The target is an archaeal UPF0175 family protein.

Target sequence: MGKTITTRLPDEMVEEIKKIAEIEKLDKSSVVRRLLDKAIPSWKLEYALKLYQNKEISIGKAAELSSLSIWEFLDQLSLKKIPLNYDLEDLKLDLEKVKEL

Starting binder sequence: SKKLEKLIEVIEMMAARVEKFPLSREIMKEIFELTGAAVIEILDDDEVERQTDEAAKEVADEVRKTDDVDKVRKKVVRKLRLLERLVREALAQ

Structure prediction before any mutation:
């Protein structure tokens, strides 16, 4: 069972939701749910990218926050032309950590 | 086996970095050499060392013989995937 969230939307947004509901043959509540199902992952990715780009979190944490694998997150960095903050010194440190395991 | 699993993760990240991001030919060579040295040390196997040293020579030769960054990139990615396979084979044993 889900929980209820209530909000008042601008008229223009309500009209767009109605149009989508007619096209998709869904009620307005279902349209909102589907839009949020797409929007929340997008927001999480943008948030993770922002923190990563600002050097506030590691690549592993960014992947976790966005609910992506590290490979998927690297693809997003590449697509958006965001530099990977990972150089030879980081590689050396990671390899030393592996040797110590 | 946690050590080998983590090593595989590092190799996969390096392969993705070389494949997806701009790097100089010399940096790509150095990435392979550092990663290869760690694989040799961790696996401690004469055949792994032989194959890794041969791959390192092939990468060094490619860097020396061409200025074409994409040719070097393809070679380095292919050889990093060889290292990953060697580690996965060791993990399976």
């Amino acid at each position: 069972m889900g929980k209820t969230i209530t909000t008042r939307l601008p008229d223009e947004m309500v009209e767009e939701i109605k149009k989508i509901a007619e096209i998709e043959k869904l009620d307005k509540s279902s349209v909102v749910r589907r839009l949020l199902d797409k929007a929340i992952p997008s927001w999480k990715l943008e948030y993770a990218l922002k923190l990563y780009q600002n050097k506030e979190i590691s690549i592993g944490k960014a992947a976790e926050l966005s609910s992506l694998s590290i490979w998927e997150f690297l693809d997003q960095l590449s697509l958006k032309k965001i530099p990977l903050n990972y150089d030879l010194e980081d590689l050396k440190l990671d390899l030393e950590k592996v040797k110590e395991l | 086996s946690k050590k080998l699993e983590k090593l595989i993760e590092v190799i996969e990240m390096m392969a993705a970095r070389v494949e997806k991001f701009p790097l100089s030919r010399e940096i790509m060579k150095e990435i392979f050499e550092l990663t290869g040295a760690a694989v040799i040390e961790i696996l401690d196997d004469d055949e792994v060392e032989r194959q890794t040293d041969e791959a390192a020579k092939e990468v060094a030769d490619e860097v020396r013989k061409t200025d074409d960054v994409d040719k070097v990139r393809k070679k380095v990615v292919r050889k990093l995937r060889l290292l990953e396979r060697l580690v996965r084979e060791a993990l399976a044993q």

All structures and binding outcomes described here are computed rather than measured.

What happens when the binder takes two swaps, methionine 14 to phenylalanine and glutamate 41 to aspartate?

Result: The calculation disfavors the pair. Met14, in binder helix 1, lies against target Tyr86 and Leu91, while Glu41, in helix 2, forms a salt bridge with target Lys99. The new design has no reliably predicted position on the target, and neither swap can be blamed separately. The parent sequence, meaning the best design so far, stays unchanged.

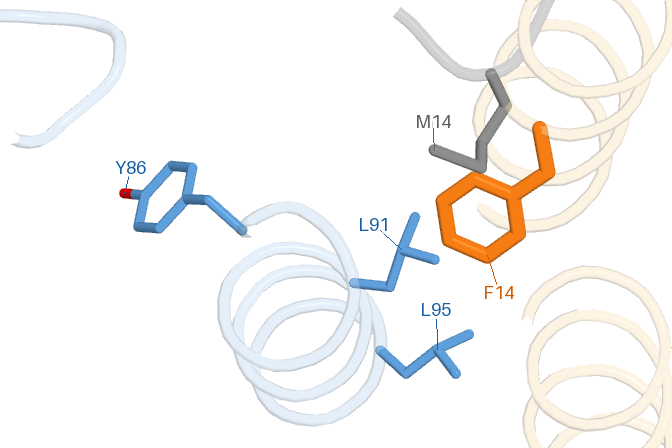
Methionine 14 to phenylalanine, with the old side chain gray, the new one orange and target Tyr86, Leu91 and Leu95 blue. Dashes in these pictures mark polar contacts in a single prediction; only those that persist from model to model count as bonds in the text.

What about lysine 3 to alanine with glutamate 12 to aspartate, both in helix 1?

Result: This design is also disfavored and is dropped. Lys3 touches target Val98 and Leu101 and hydrogen-bonds to the backbone of Lys99 and Leu101; Glu12 rests against target Trp71 and hydrogen-bonds to it. Shorter side chains may not reach these partners, but the new complex is too uncertain to tell.

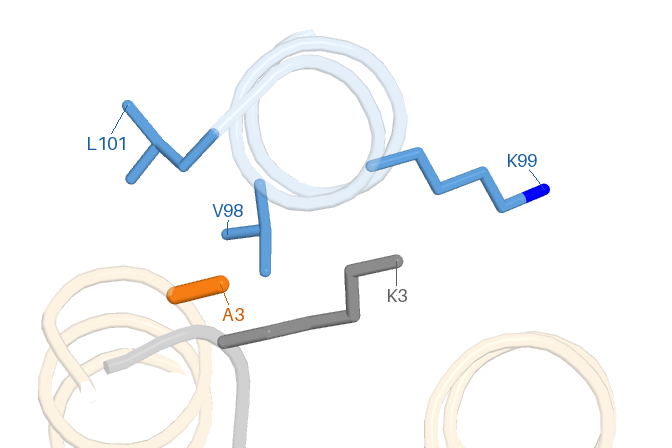
Lysine 3 to alanine, beside target Val98, Lys99 and Leu101.

How does lysine 3 to isoleucine fare alongside glutamate 41 to aspartate?

Result: The combination is strongly disfavored, so the parent sequence stands. Both original residues engage target Lys99. Isoleucine has no polar tip and aspartate has less reach than glutamate, though no dependable structure shows which matters.

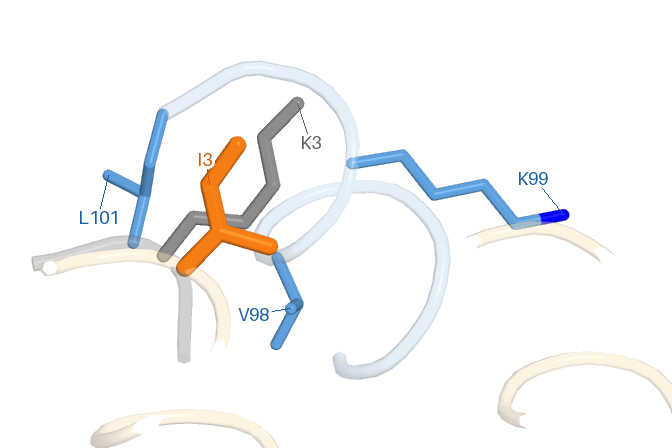
Lysine 3 to isoleucine, near target Val98, Lys99 and Leu101.

What does lysine 2 to methionine do at the start of helix 1?

Result: The calculation favors it, and this design becomes the parent sequence. Lys2 only grazes target Leu101, whereas Met2 settles against it, probably because a nonpolar side chain suits leucine better than a charged one.

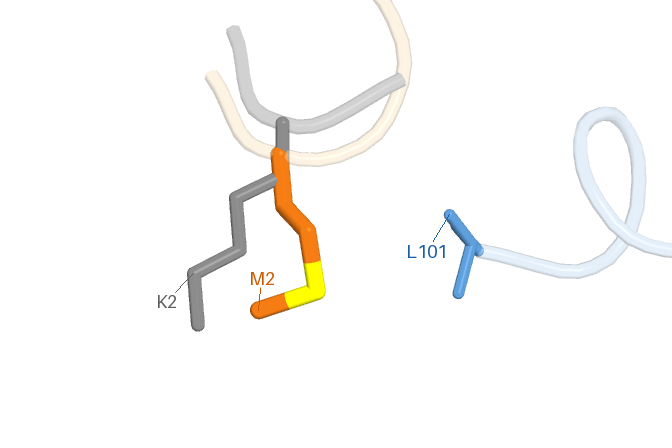
Lysine 2 to methionine, next to target Leu101.

In helix 2, what comes of glutamate 30 to methionine?

Result: The swap is disfavored, and Glu30 stays. Both side chains lie against target Leu88, so the contacts do not explain the difference.

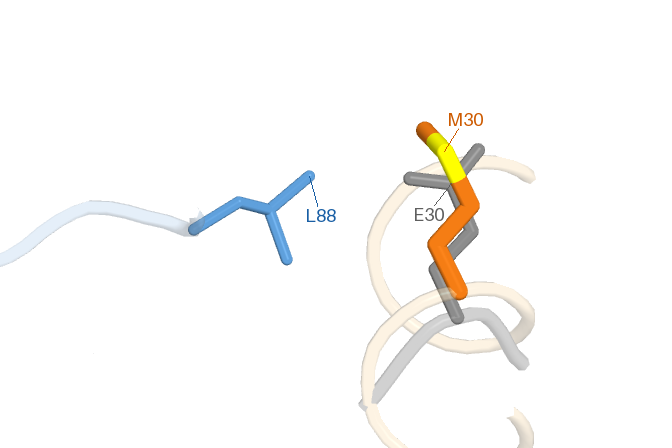
Glutamate 30 to methionine, with target Leu88.

How about isoleucine 27 to methionine, a helical turn away?

Result: The calculation has no clear preference, and Ile27 is kept. Either hydrophobic side chain rests on target Leu88.

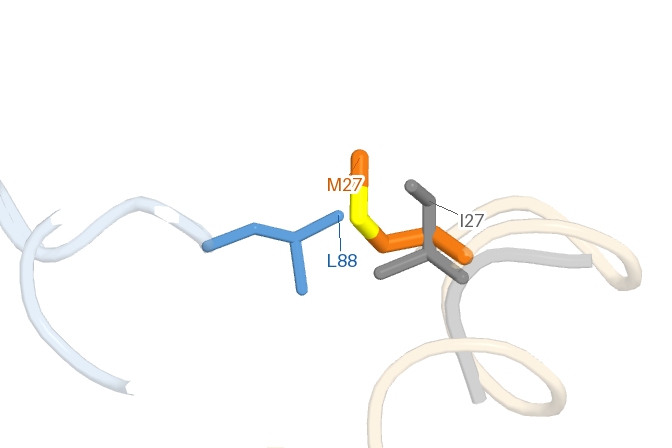
Isoleucine 27 to methionine, beside target Leu88.

What follows from phenylalanine 21 to isoleucine, in the loop between these helices?

Result: This design is strongly disfavored and set aside. Phe21 nestles among target Leu74, Leu77, Ser78 and Leu84. The isoleucine version cannot be placed reliably, suggesting that a smaller, branched side chain cannot cover this patch as the broad ring does.

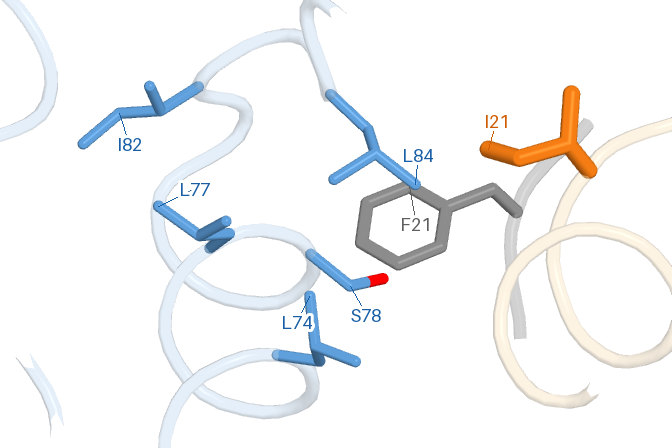
Phenylalanine 21 to isoleucine, among target Leu74, Leu77, Ser78, Ile82 and Leu84.

Back in helix 1, what is the effect of methionine 13 to glycine?

Result: The calculation heavily disfavors it, leaving the parent sequence in place. Met13 contacts target Tyr86, while the glycine design yields no trustworthy complex. Glycine removes the side chain and tends to loosen helices, and either effect could contribute.

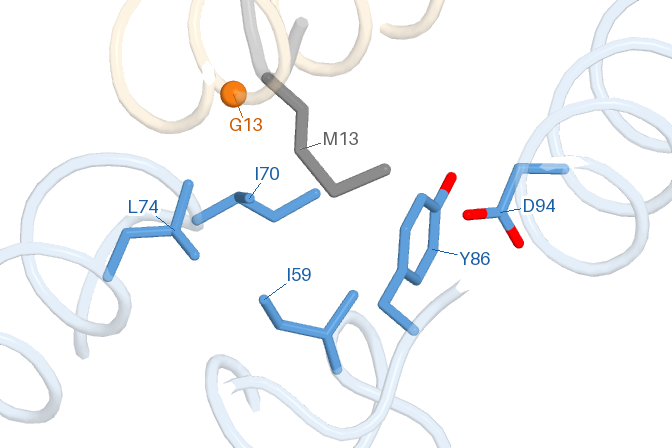
Methionine 13 to glycine, with target Ile59, Ile70, Leu74, Tyr86 and Asp94.

And methionine 13 to phenylalanine?

Result: This swap is favored and joins Met2 in the parent sequence. Phe13 keeps the contact with target Tyr86 and also reaches Trp71, Leu74 and Leu84. Its ring appears to fill this aromatic and aliphatic hollow more fully than methionine does.

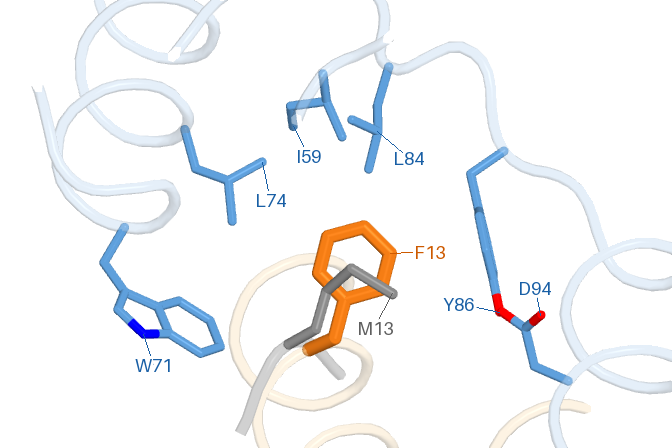
Methionine 13 to phenylalanine, among target Ile59, Trp71, Leu74, Leu84, Tyr86 and Asp94.

What does lysine 3 to isoleucine do by itself?

Result: The outcome is about level, so Lys3 remains. Ile3 still meets target Leu101 but gives up Val98 and the backbone hydrogen bonds, which seem dispensable here. That casts suspicion on binder Asp41 in the earlier pairing, although the parent sequence has since changed.

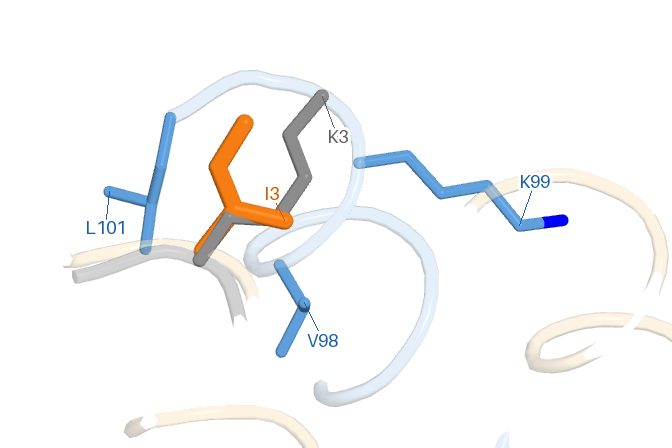
Lysine 3 to isoleucine, with target Val98, Lys99 and Leu101.

How does methionine 2 to histidine compare?

Result: It is neither favored nor disfavored, and Met2 is retained. His2 only brushes target Leu101, so methionine's closer contact may not be the whole reason for its advantage over lysine.

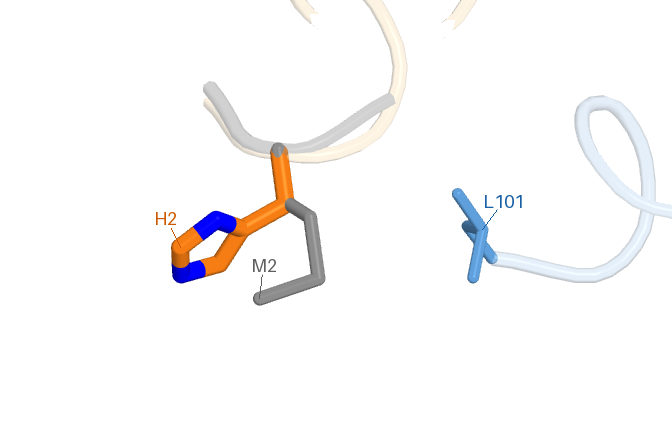
Methionine 2 to histidine, near target Leu101.

What happens with alanine 38 to methionine in helix 2?

Result: The design is disfavored by a wide margin and discarded. Ala38 sits directly against target Leu95. A long side chain probably crowds this close approach, though there is no reliable structure to confirm a clash.

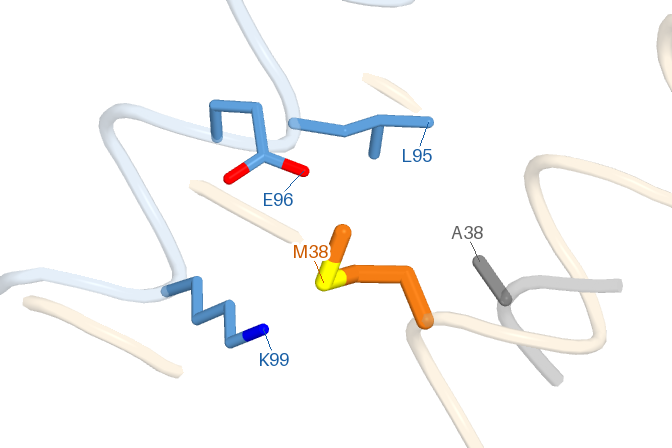
Alanine 38 to methionine, facing target Leu95, Glu96 and Lys99.

Where does isoleucine 27 to valine leave the design?

Result: The calculation is essentially indifferent, and Ile27 stays. Valine, one carbon smaller, only skims target Leu88, suggesting that snug packing here is not essential.

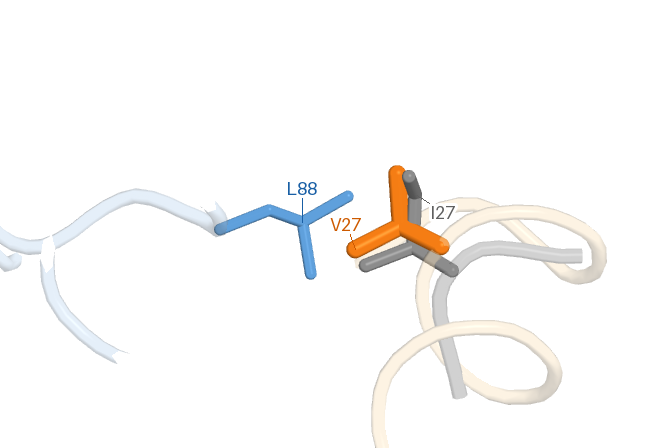
Isoleucine 27 to valine, next to target Leu88.

What about leucine 34 to methionine, also in helix 2?

Result: The two designs come out about even, so Leu34 is kept. Met34 preserves leucine's contacts with target Leu91 and Lys92 and extends to Leu88, but the added contact brings no evident benefit.

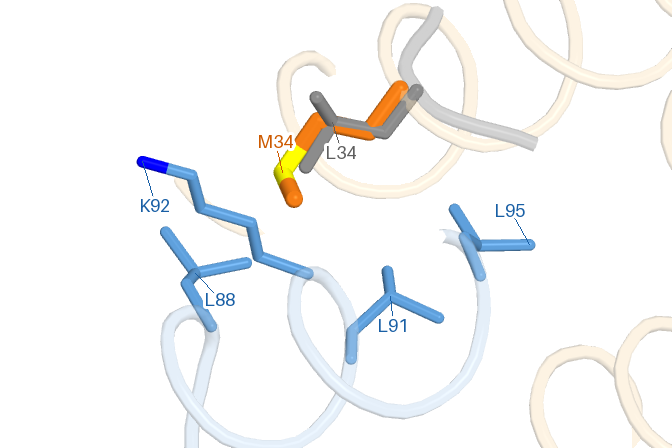
Leucine 34 to methionine, with target Leu88, Leu91, Lys92 and Leu95.

How does leucine 7 to tyrosine fare in helix 1?

Result: The calculation disfavors it, and Leu7 remains. Tyrosine presses on target Leu95 and Val98, which leucine scarcely reaches. However, binder Met2 loses target Leu101, and binder Ile42 loses target Lys99. The bulky ring may gain its own contacts by nudging its neighbors away.

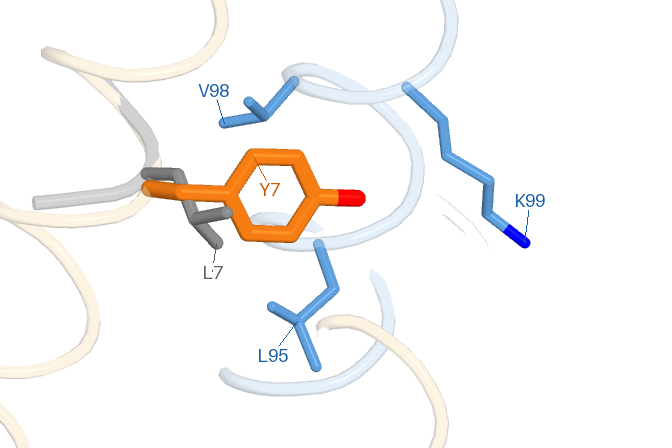
Leucine 7 to tyrosine, beside target Leu95, Val98 and Lys99.

Further along that helix, what comes of arginine 17 to isoleucine?

Result: Little changes in the calculation, and Arg17 is retained. Both residues lie against target Leu84 and Tyr86. The swap removes a hydrogen bond to the Tyr86 backbone and binder Phe13's contact with Leu84, so the remaining packing apparently suffices.

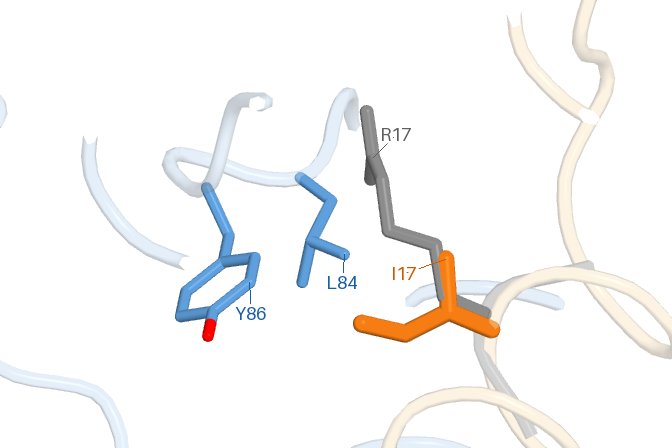
Arginine 17 to isoleucine, near target Leu84 and Tyr86.

What is the effect of methionine 2 to valine?

Result: The swap is roughly neutral and is not adopted. Like histidine, valine makes only glancing contact with target Leu101. Since both match methionine, removing lysine may matter more than close packing at this position.

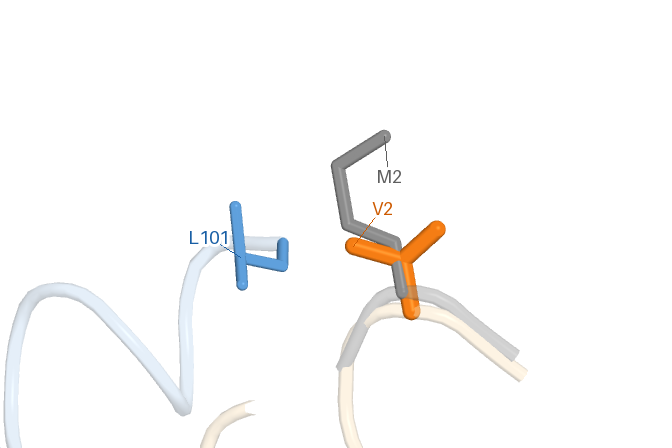
Methionine 2 to valine, with target Leu101.

What do glutamate 12 to arginine and methionine 14 to glutamine do together in helix 1?

Result: The pair is favored by the calculation, and both swaps are kept. Arg12 lies against target Trp71, as Glu12 does in the parent sequence. Gln14 maintains methionine's contact with target Leu91 and replaces packing against Tyr86 with a hydrogen bond, which its amide is suited to make. Binder Arg17 also gains contact with target Asp87. These interactions may help, but neither swap is tested alone, so the credit cannot be divided.

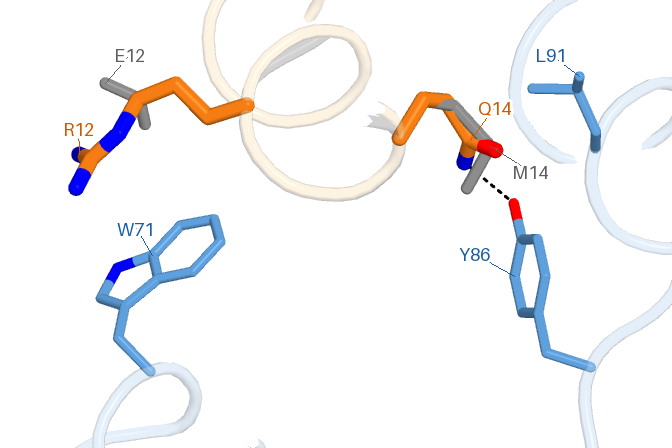
Methionine 14 to glutamine and glutamate 12 to arginine, with target Trp71, Tyr86 and Leu91.

The best design overall carries Met2, Arg12, Phe13 and Gln14. The calculation strongly favors it over the starting binder and predicts its interface with confidence.

Final binder sequence: SMKLEKLIEVIRFQAARVEKFPLSREIMKEIFELTGAAVIEILDDDEVERQTDEAAKEVADEVRKTDDVDKVRKKVVRKLRLLERLVREALAQ

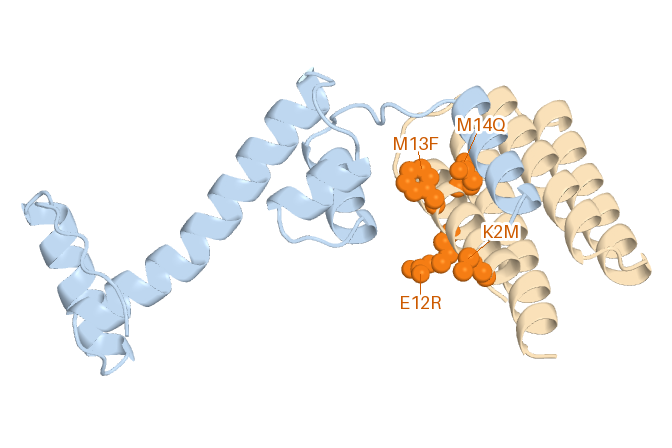
The whole final complex, with the target pale blue, the binder pale orange and side chains that differ from the start as orange spheres.

For this target, the predictions favor a largely hydrophobic face built from two helices and their connecting loop. Phenylalanine is the preferred residue among those tried at binder positions 13 and 21, where the rings together cover target Trp71, Leu74, Leu77, Leu84 and Tyr86. Arg12 and Gln14 are favored as a pair alongside them. Binder Val10 and the small Ala38 meet target Leu95. Salt bridges join binder Lys20 to target Asp75 and binder Glu41 to target Lys99, though neither is tested in isolation.

The predictions leave more freedom elsewhere on the binder. Position 2 accepts methionine, histidine or valine, position 27 isoleucine, methionine or valine, and position 34 leucine or methionine. Positions 3 and 17 each tolerate isoleucine as a single swap. The calculation argues against glycine at 13, isoleucine at 21, added bulk at 7 or 38, methionine at 30, and the tested pairs that shorten Glu12 or Glu41 to aspartate.